The target is a bacterial blue (type 1) copper domain-containing protein.

Target sequence, whose residues are cited without a prefix: MGKLRMLAAAGALVLAACSSTPAPQEVRVEATEFAFGPATIEVTAGLPVTLTLANVGSVEHDLTVQEIPLAERSAAEGPMEGHTMSPEAEQAQLHVAAPAGQPAELTFTPTQPGTYEFACSVPGHKEAGMIGTLVVRP

Starting antibody Fv, numbered sequentially along its heavy (H:) and light (L:) chains: VH: EVQLVESGGGLVQPGGSLRLSCAASEFTISDYIMSWVRQAPGKGLEWVSVIFKNGVTFYADSVKGRFTISRDSSKNTLYLQMNSLRAEDTAVYYCARGNKHATFDYWGQGTLVTVSS VL: DIQMTQPPSPLFASVGDRVTITCRASQSIELALAWYQQKPGKAPKLLIYKASDLESGVPSRFSGSGSETEFTLTISSLQPDDFATYYCQQAYTPPFTFGQGTKVEIK

All structures and outcomes here come from a structural model and are plausible predictions that no measurement has verified.

## Design 1

Carrying F to Y at position H:52, A to S at H:102, A to T at L:32 and Y to G at L:92, the binder is predicted to bind far more weakly than the starting design, the first incumbent. Originally, H:F52 lies against F34 and A128, H:A102 against E33 and F34, and L:Y92 against V59 and V122, while L:A32 grazes S58 and V59. The variant cannot be placed reliably, so its contacts are unknown. Added hydroxyls near F34, crowding at L:32 or the missing L:92 ring could each contribute.

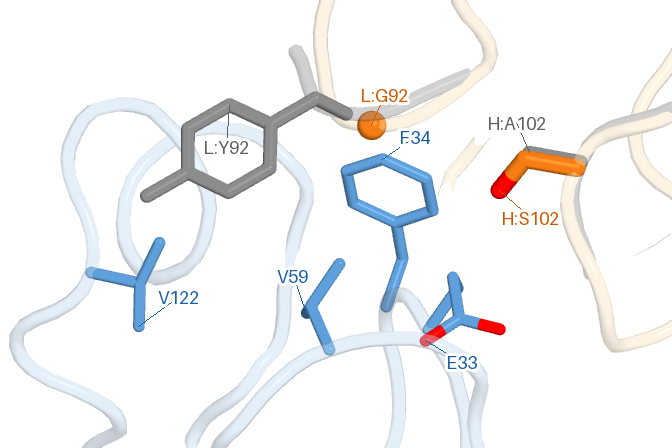
Y to G at L:92 and A to S at H:102 are overlaid on the earlier pose near E33, F34, V59 and V122, with old side chains gray, new ones orange and target residues blue. The close-ups each come from a single predicted structure, whose polar contacts are dashed; the description keeps to bonds found in a majority of the models.

## Design 2

The predicted outcome of F to L at position H:52, A to M at H:102, E to Q at L:30 and F to L at L:96 is a loss of binding. Neither leucine maintains the contact its predecessor makes with F34, although H:M102 still reaches that ring. L:Q30 keeps the hydrogen bond to the E60 backbone, but L:Y92 loses its hold on V122 and H125. Poorer enclosure of F34 is a plausible cause, though no change is isolated.

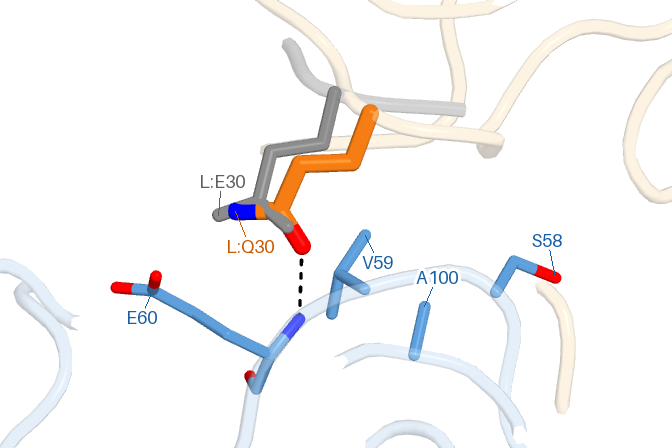
E to Q at L:30 is shown with target residues S58, V59, E60 and A100.

## Design 3

For the design combining N to S at position H:54, F to L at H:58, K to H at H:100 and Y to W at L:92, the computed verdict is an equivalent binder. H:L58 gives up the contacts with E127 and A128, while H:V56 meets A128 and the larger L:W92 extends to P123. H:S54 remains marginal, and H:H100 preserves the contacts with T32 and E33. Gains and losses may cancel, and the starting design remains the incumbent.

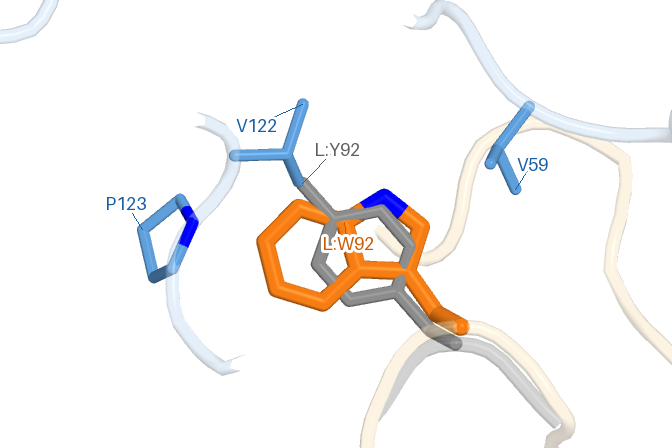
Y to W at L:92 is shown with V59, V122 and P123.

## Design 4

The variant with F to P at position H:52 is expected to bind more weakly than the incumbent. In CDR-H2, the phenylalanine spans F34 and the helical residue A128, whereas proline reaches only A128. New contacts from H:N54 to G129 and H:H101 to S58 do not compensate. The result suggests that the ring against F34 matters, although proline may also distort the backbone.

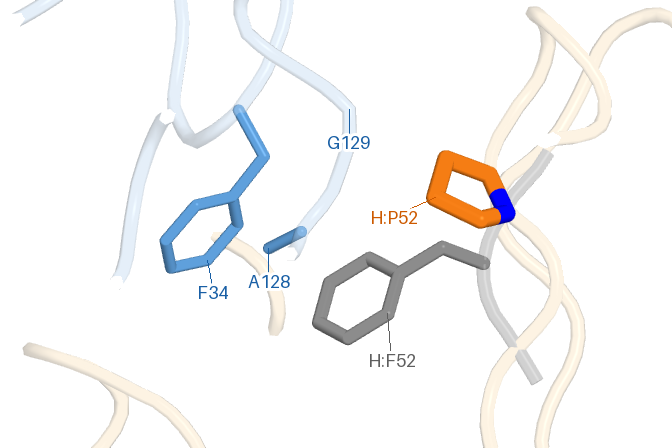
F to P at H:52 is shown with F34, A128 and G129.

## Design 5

Given F to M at position L:96, predicted binding rises, and this design becomes the incumbent. Both side chains rest against F34 from CDR-L3, but flexible methionine may fit around the ring more comfortably. H:H101 also gains a hydrogen bond to S58, though that bond appears in less successful designs too and is unlikely to explain the gain alone.

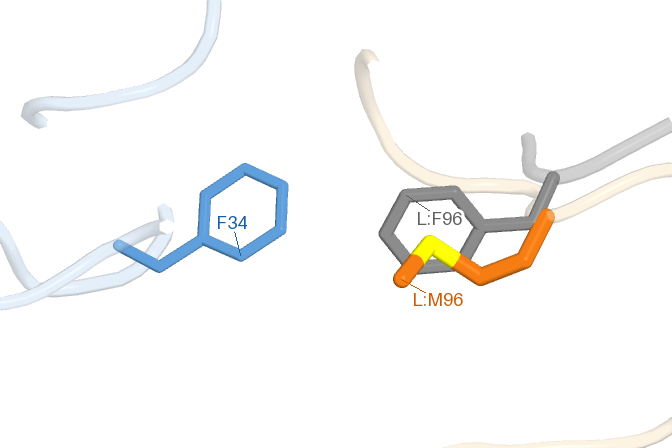
F to M at L:96 is shown with F34.

## Design 6

Carrying A to L at position L:32, the binder is expected to be severely impaired relative to the incumbent. The alanine in CDR-L1 only brushes S58 and V59, and with leucine the model finds no dependable binding arrangement. The light contact probably marks a tight space that cannot accept a larger side chain, which would also fit the threonine in design 1.

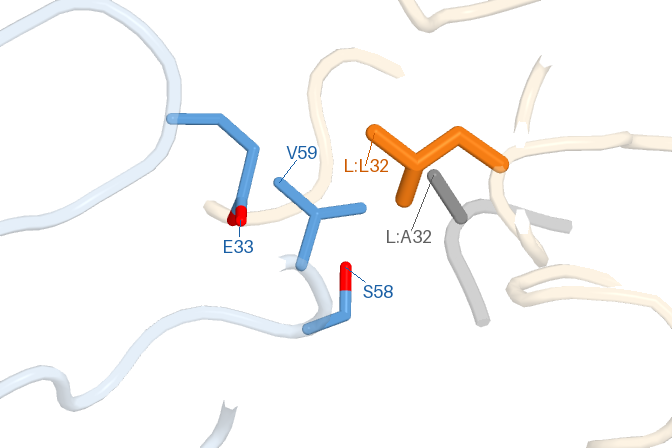
A to L at L:32 is shown with E33, S58 and V59.

## Design 7

The outcome of Y to L at position L:92 is no real change in predicted binding, so tyrosine stays. Leucine loses V122 but keeps the contact with V59 and the backbone hydrogen bond to H125. Elsewhere, H:H101 shifts from G57 and S58 to E33, H:N54 meets G129, and L:K50 bonds to the V56 backbone. An aromatic ring appears dispensable at L:92 when another hydrophobic group covers V59.

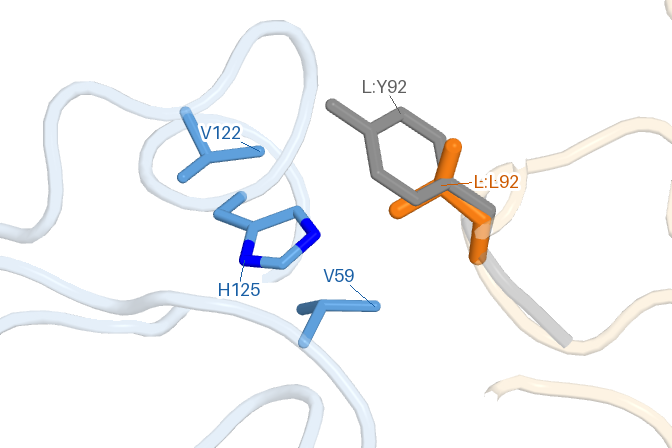
Y to L at L:92 is shown with V59, V122 and H125.

## Design 8

With K to L at position H:100, the model's verdict is a binder equivalent to the incumbent, which is retained. Like lysine, leucine lies against the strand residue T32 and forms a main-chain hydrogen bond with the E33 backbone. That bond needs no particular side chain, and the positive charge seems to add little.

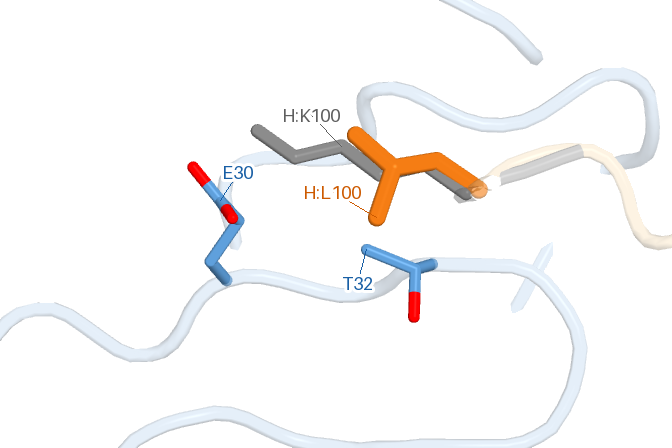
K to L at H:100 is shown with target residues E30 and T32.

## Design 9

The variant with P to Y at position L:94 is predicted to show weaker binding than the incumbent. Both residues touch F34, so the contacts do not explain the decline. Proline restricts the backbone and may hold CDR-L3 in a suitable shape, or tyrosine may simply be too bulky here.

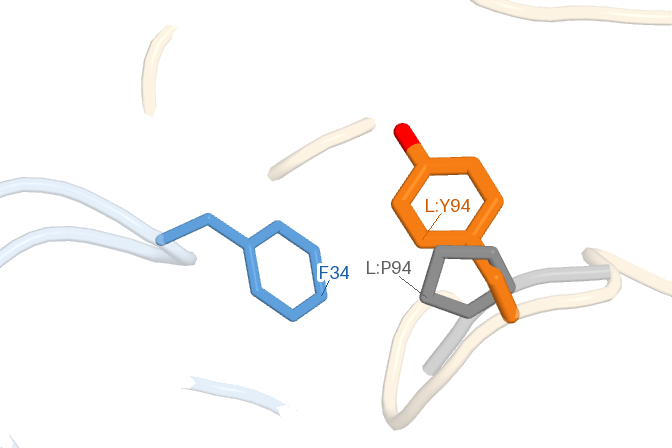
P to Y at L:94 is shown with F34.

## Design 10

Given A to S at position L:91, modelled binding rises, making this design the incumbent. Serine, like alanine, lies at the very fringe of E33 and F34. Nearby, L:T93 recovers a hydrogen bond to the P123 backbone that the starting design also has. The benefit may therefore be indirect, with the small hydroxyl helping to position CDR-L3.

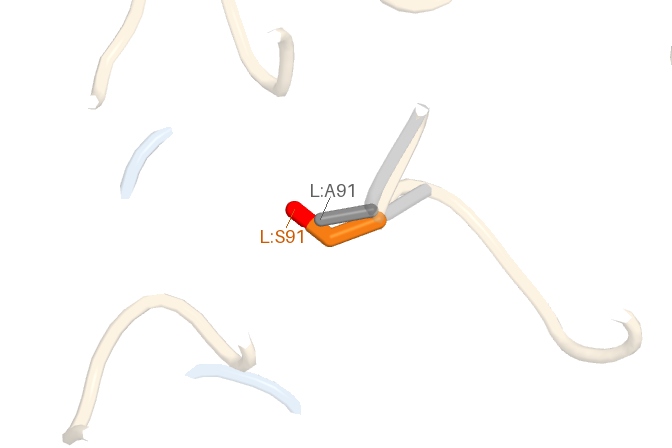
A to S at L:91 is shown, with no target residue near enough to be drawn.

## Design 11

Carrying N to R at position H:54, A to V at H:102, L to K at L:31 and S to N at L:91, the binder is predicted to fall far below the incumbent. H:R54 trades a hydrogen bond to the G129 backbone for contact with G129 and I131. L:K31 keeps the backbone bond to S58 but loses leucine's close fit against it, and H:H101 releases G57 and S58. H:V102 still meets E33 and F34, while L:N91 only skims F34. Extra bulk near F34 may displace CDR-H3, but the blame cannot be assigned to any one change.

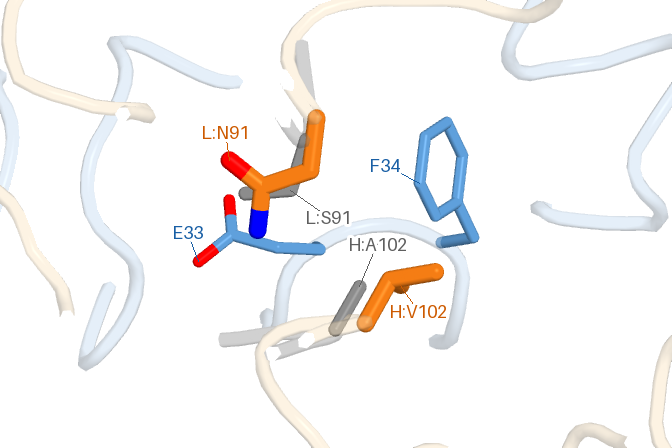
A to V at H:102 and S to N at L:91 are shown with E33 and F34.

## Design 12

The expected outcome of K to I at position H:100 is essentially unchanged binding, and lysine is kept. Isoleucine reproduces both the T32 contact and the backbone bond with E33. Even a side chain that branches next to the main chain is tolerated, supporting the view that this position works mainly through its backbone.

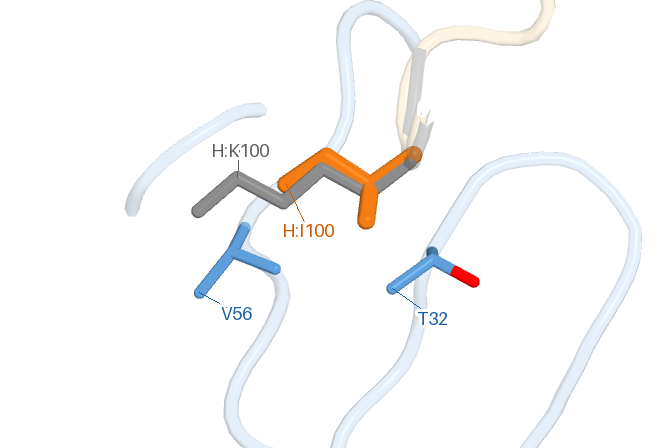
K to I at H:100 is shown with T32 and V56.

## Design 13

For A to G at position L:32, the predicted verdict is an improved binder, which becomes the incumbent. Glycine, like alanine, scarcely reaches S58 and V59. L:P94 gains contact with A128, while H:A102 loses E33 and L:L31 loses its grip on S58, including the backbone bond. These shifts do not obviously add up to a gain. Together with design 6, however, they suggest that less bulk at L:32 lets the proteins settle together more easily.

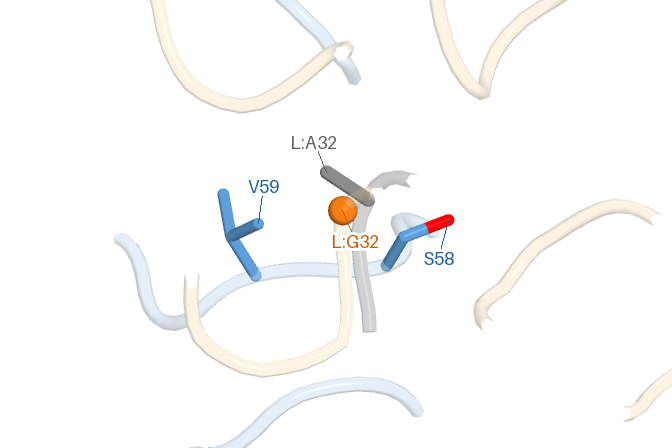
A to G at L:32 is shown with S58 and V59.

## Design 14

The variant with T to S at position H:28, I to H at H:33, E to Q at L:30 and Y to M at L:92 is expected to bind more strongly than the incumbent, and it takes that place. Where isoleucine only grazes E33 and F34, H:H33 hydrogen-bonds to their backbone, as a polar ring can. L:Q30 keeps the V59 contact and the E60 backbone bond while removing a negative charge near that glutamate. L:M92 retains V59 and H125 but not V122, and position H:28 makes no lasting contact before or after. L:L31 regains its bond with S58, while L:M96 slips away from F34. The histidine is an attractive explanation, but its effect is not isolated.

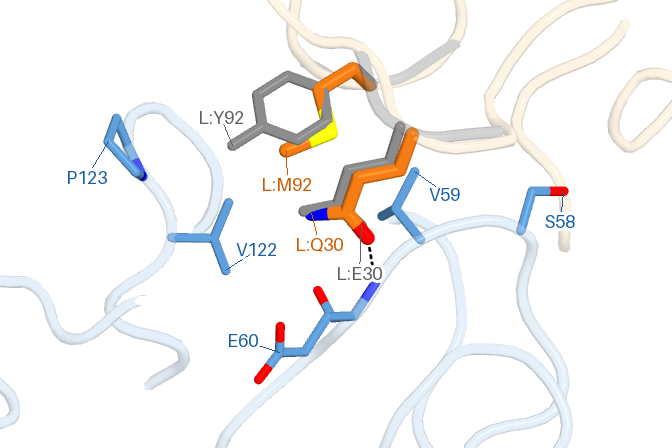
Y to M at L:92 and E to Q at L:30 are shown with S58, V59, E60, V122 and P123.

## Design 15

Given A to Y at position H:102, L to T at L:31, M to L at L:92 and T to F at L:93, computed binding drops below that of the incumbent. H:Y102 still touches F34, L:T31 bonds to the S58 backbone, and L:L92 keeps methionine's contacts. L:F93 lies against V122 and P123 but cannot supply threonine's hydrogen bond to the P123 backbone. L:P94 moves from A128 to G124, and H:N54 and H:V56 lose their respective links to G129 and A128. The large new rings may push the binder away from this end of the site.

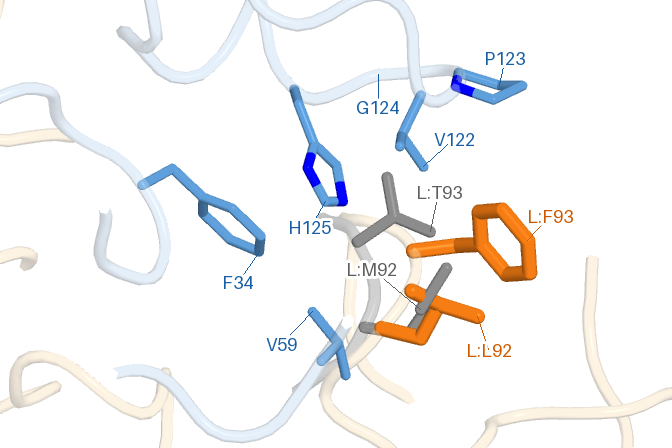
M to L at L:92 and T to F at L:93 are shown with F34, V59, V122, P123, G124 and H125.

## Design 16

Carrying H to A at position H:33, N to S at H:54, K to E at H:100 and T to V at L:93, the binder is predicted to match the incumbent, which stands. The side-chain hydrogen bonds to the backbone of E33, F34, G129 and P123 disappear, while L:V93 finds G124 and H125. H:E100 preserves the contacts with T32 and E33 despite the reversed charge. The lost bonds may be individually modest or offset by the valine, which cautions against crediting H:H33 alone for design 14.

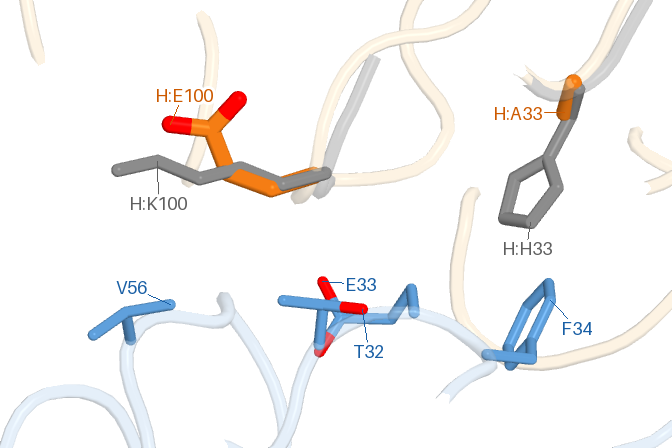
K to E at H:100 and H to A at H:33 are shown with T32, E33, F34 and V56.

## What the predictions favor

Design 14 is the best overall, with a confidently modelled interface and far stronger predicted binding than the start. It accumulates H:S28, H:H33, L:Q30, L:G32, L:S91, L:M92 and L:M96.

Final sequence: VH: EVQLVESGGGLVQPGGSLRLSCAASEFSISDYHMSWVRQAPGKGLEWVSVIFKNGVTFYADSVKGRFTISRDSSKNTLYLQMNSLRAEDTAVYYCARGNKHATFDYWGQGTLVTVSS VL: DIQMTQPPSPLFASVGDRVTITCRASQSIQLGLAWYQQKPGKAPKLLIYKASDLESGVPSRFSGSGSETEFTLTISSLQPDDFATYYCQQSMTPPMTFGQGTKVEIK

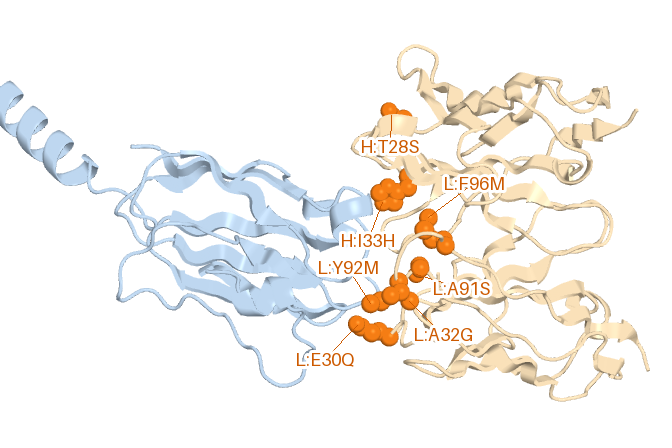
The final complex is shown with the target pale blue, the binder pale orange and the side chains that differ from the start as orange spheres.

The predictions favor a close nonpolar enclosure of F34, formed by an aromatic ring at H:52, a small alanine at H:102 and proline at L:94, with H:F52, H:V56 and L:P94 also covering A128. Methionine is preferred to phenylalanine at L:96, although its direct contact does not persist. Beside S58 and V59, the model favors glycine at L:32 and a sizeable hydrophobic residue at L:92, which need not be aromatic. Serine is preferred to alanine at L:91.

Around this core, the hydrogen bonds mostly engage the target's backbone: H:100 with E33, L:Q30 with E60 and L:L31 with S58. H:H101 also bonds to S58, and the L:92 main chain to H125. The polar side chains H:H33, H:N54 and L:T93 add further bonds but appear replaceable, and H:100 accepts varied side chains. The clearest things to avoid are bulk at L:32, proline in place of the H:52 ring and tyrosine at L:94. Larger residues at H:102 also look unfavorable, though they appear only alongside other changes.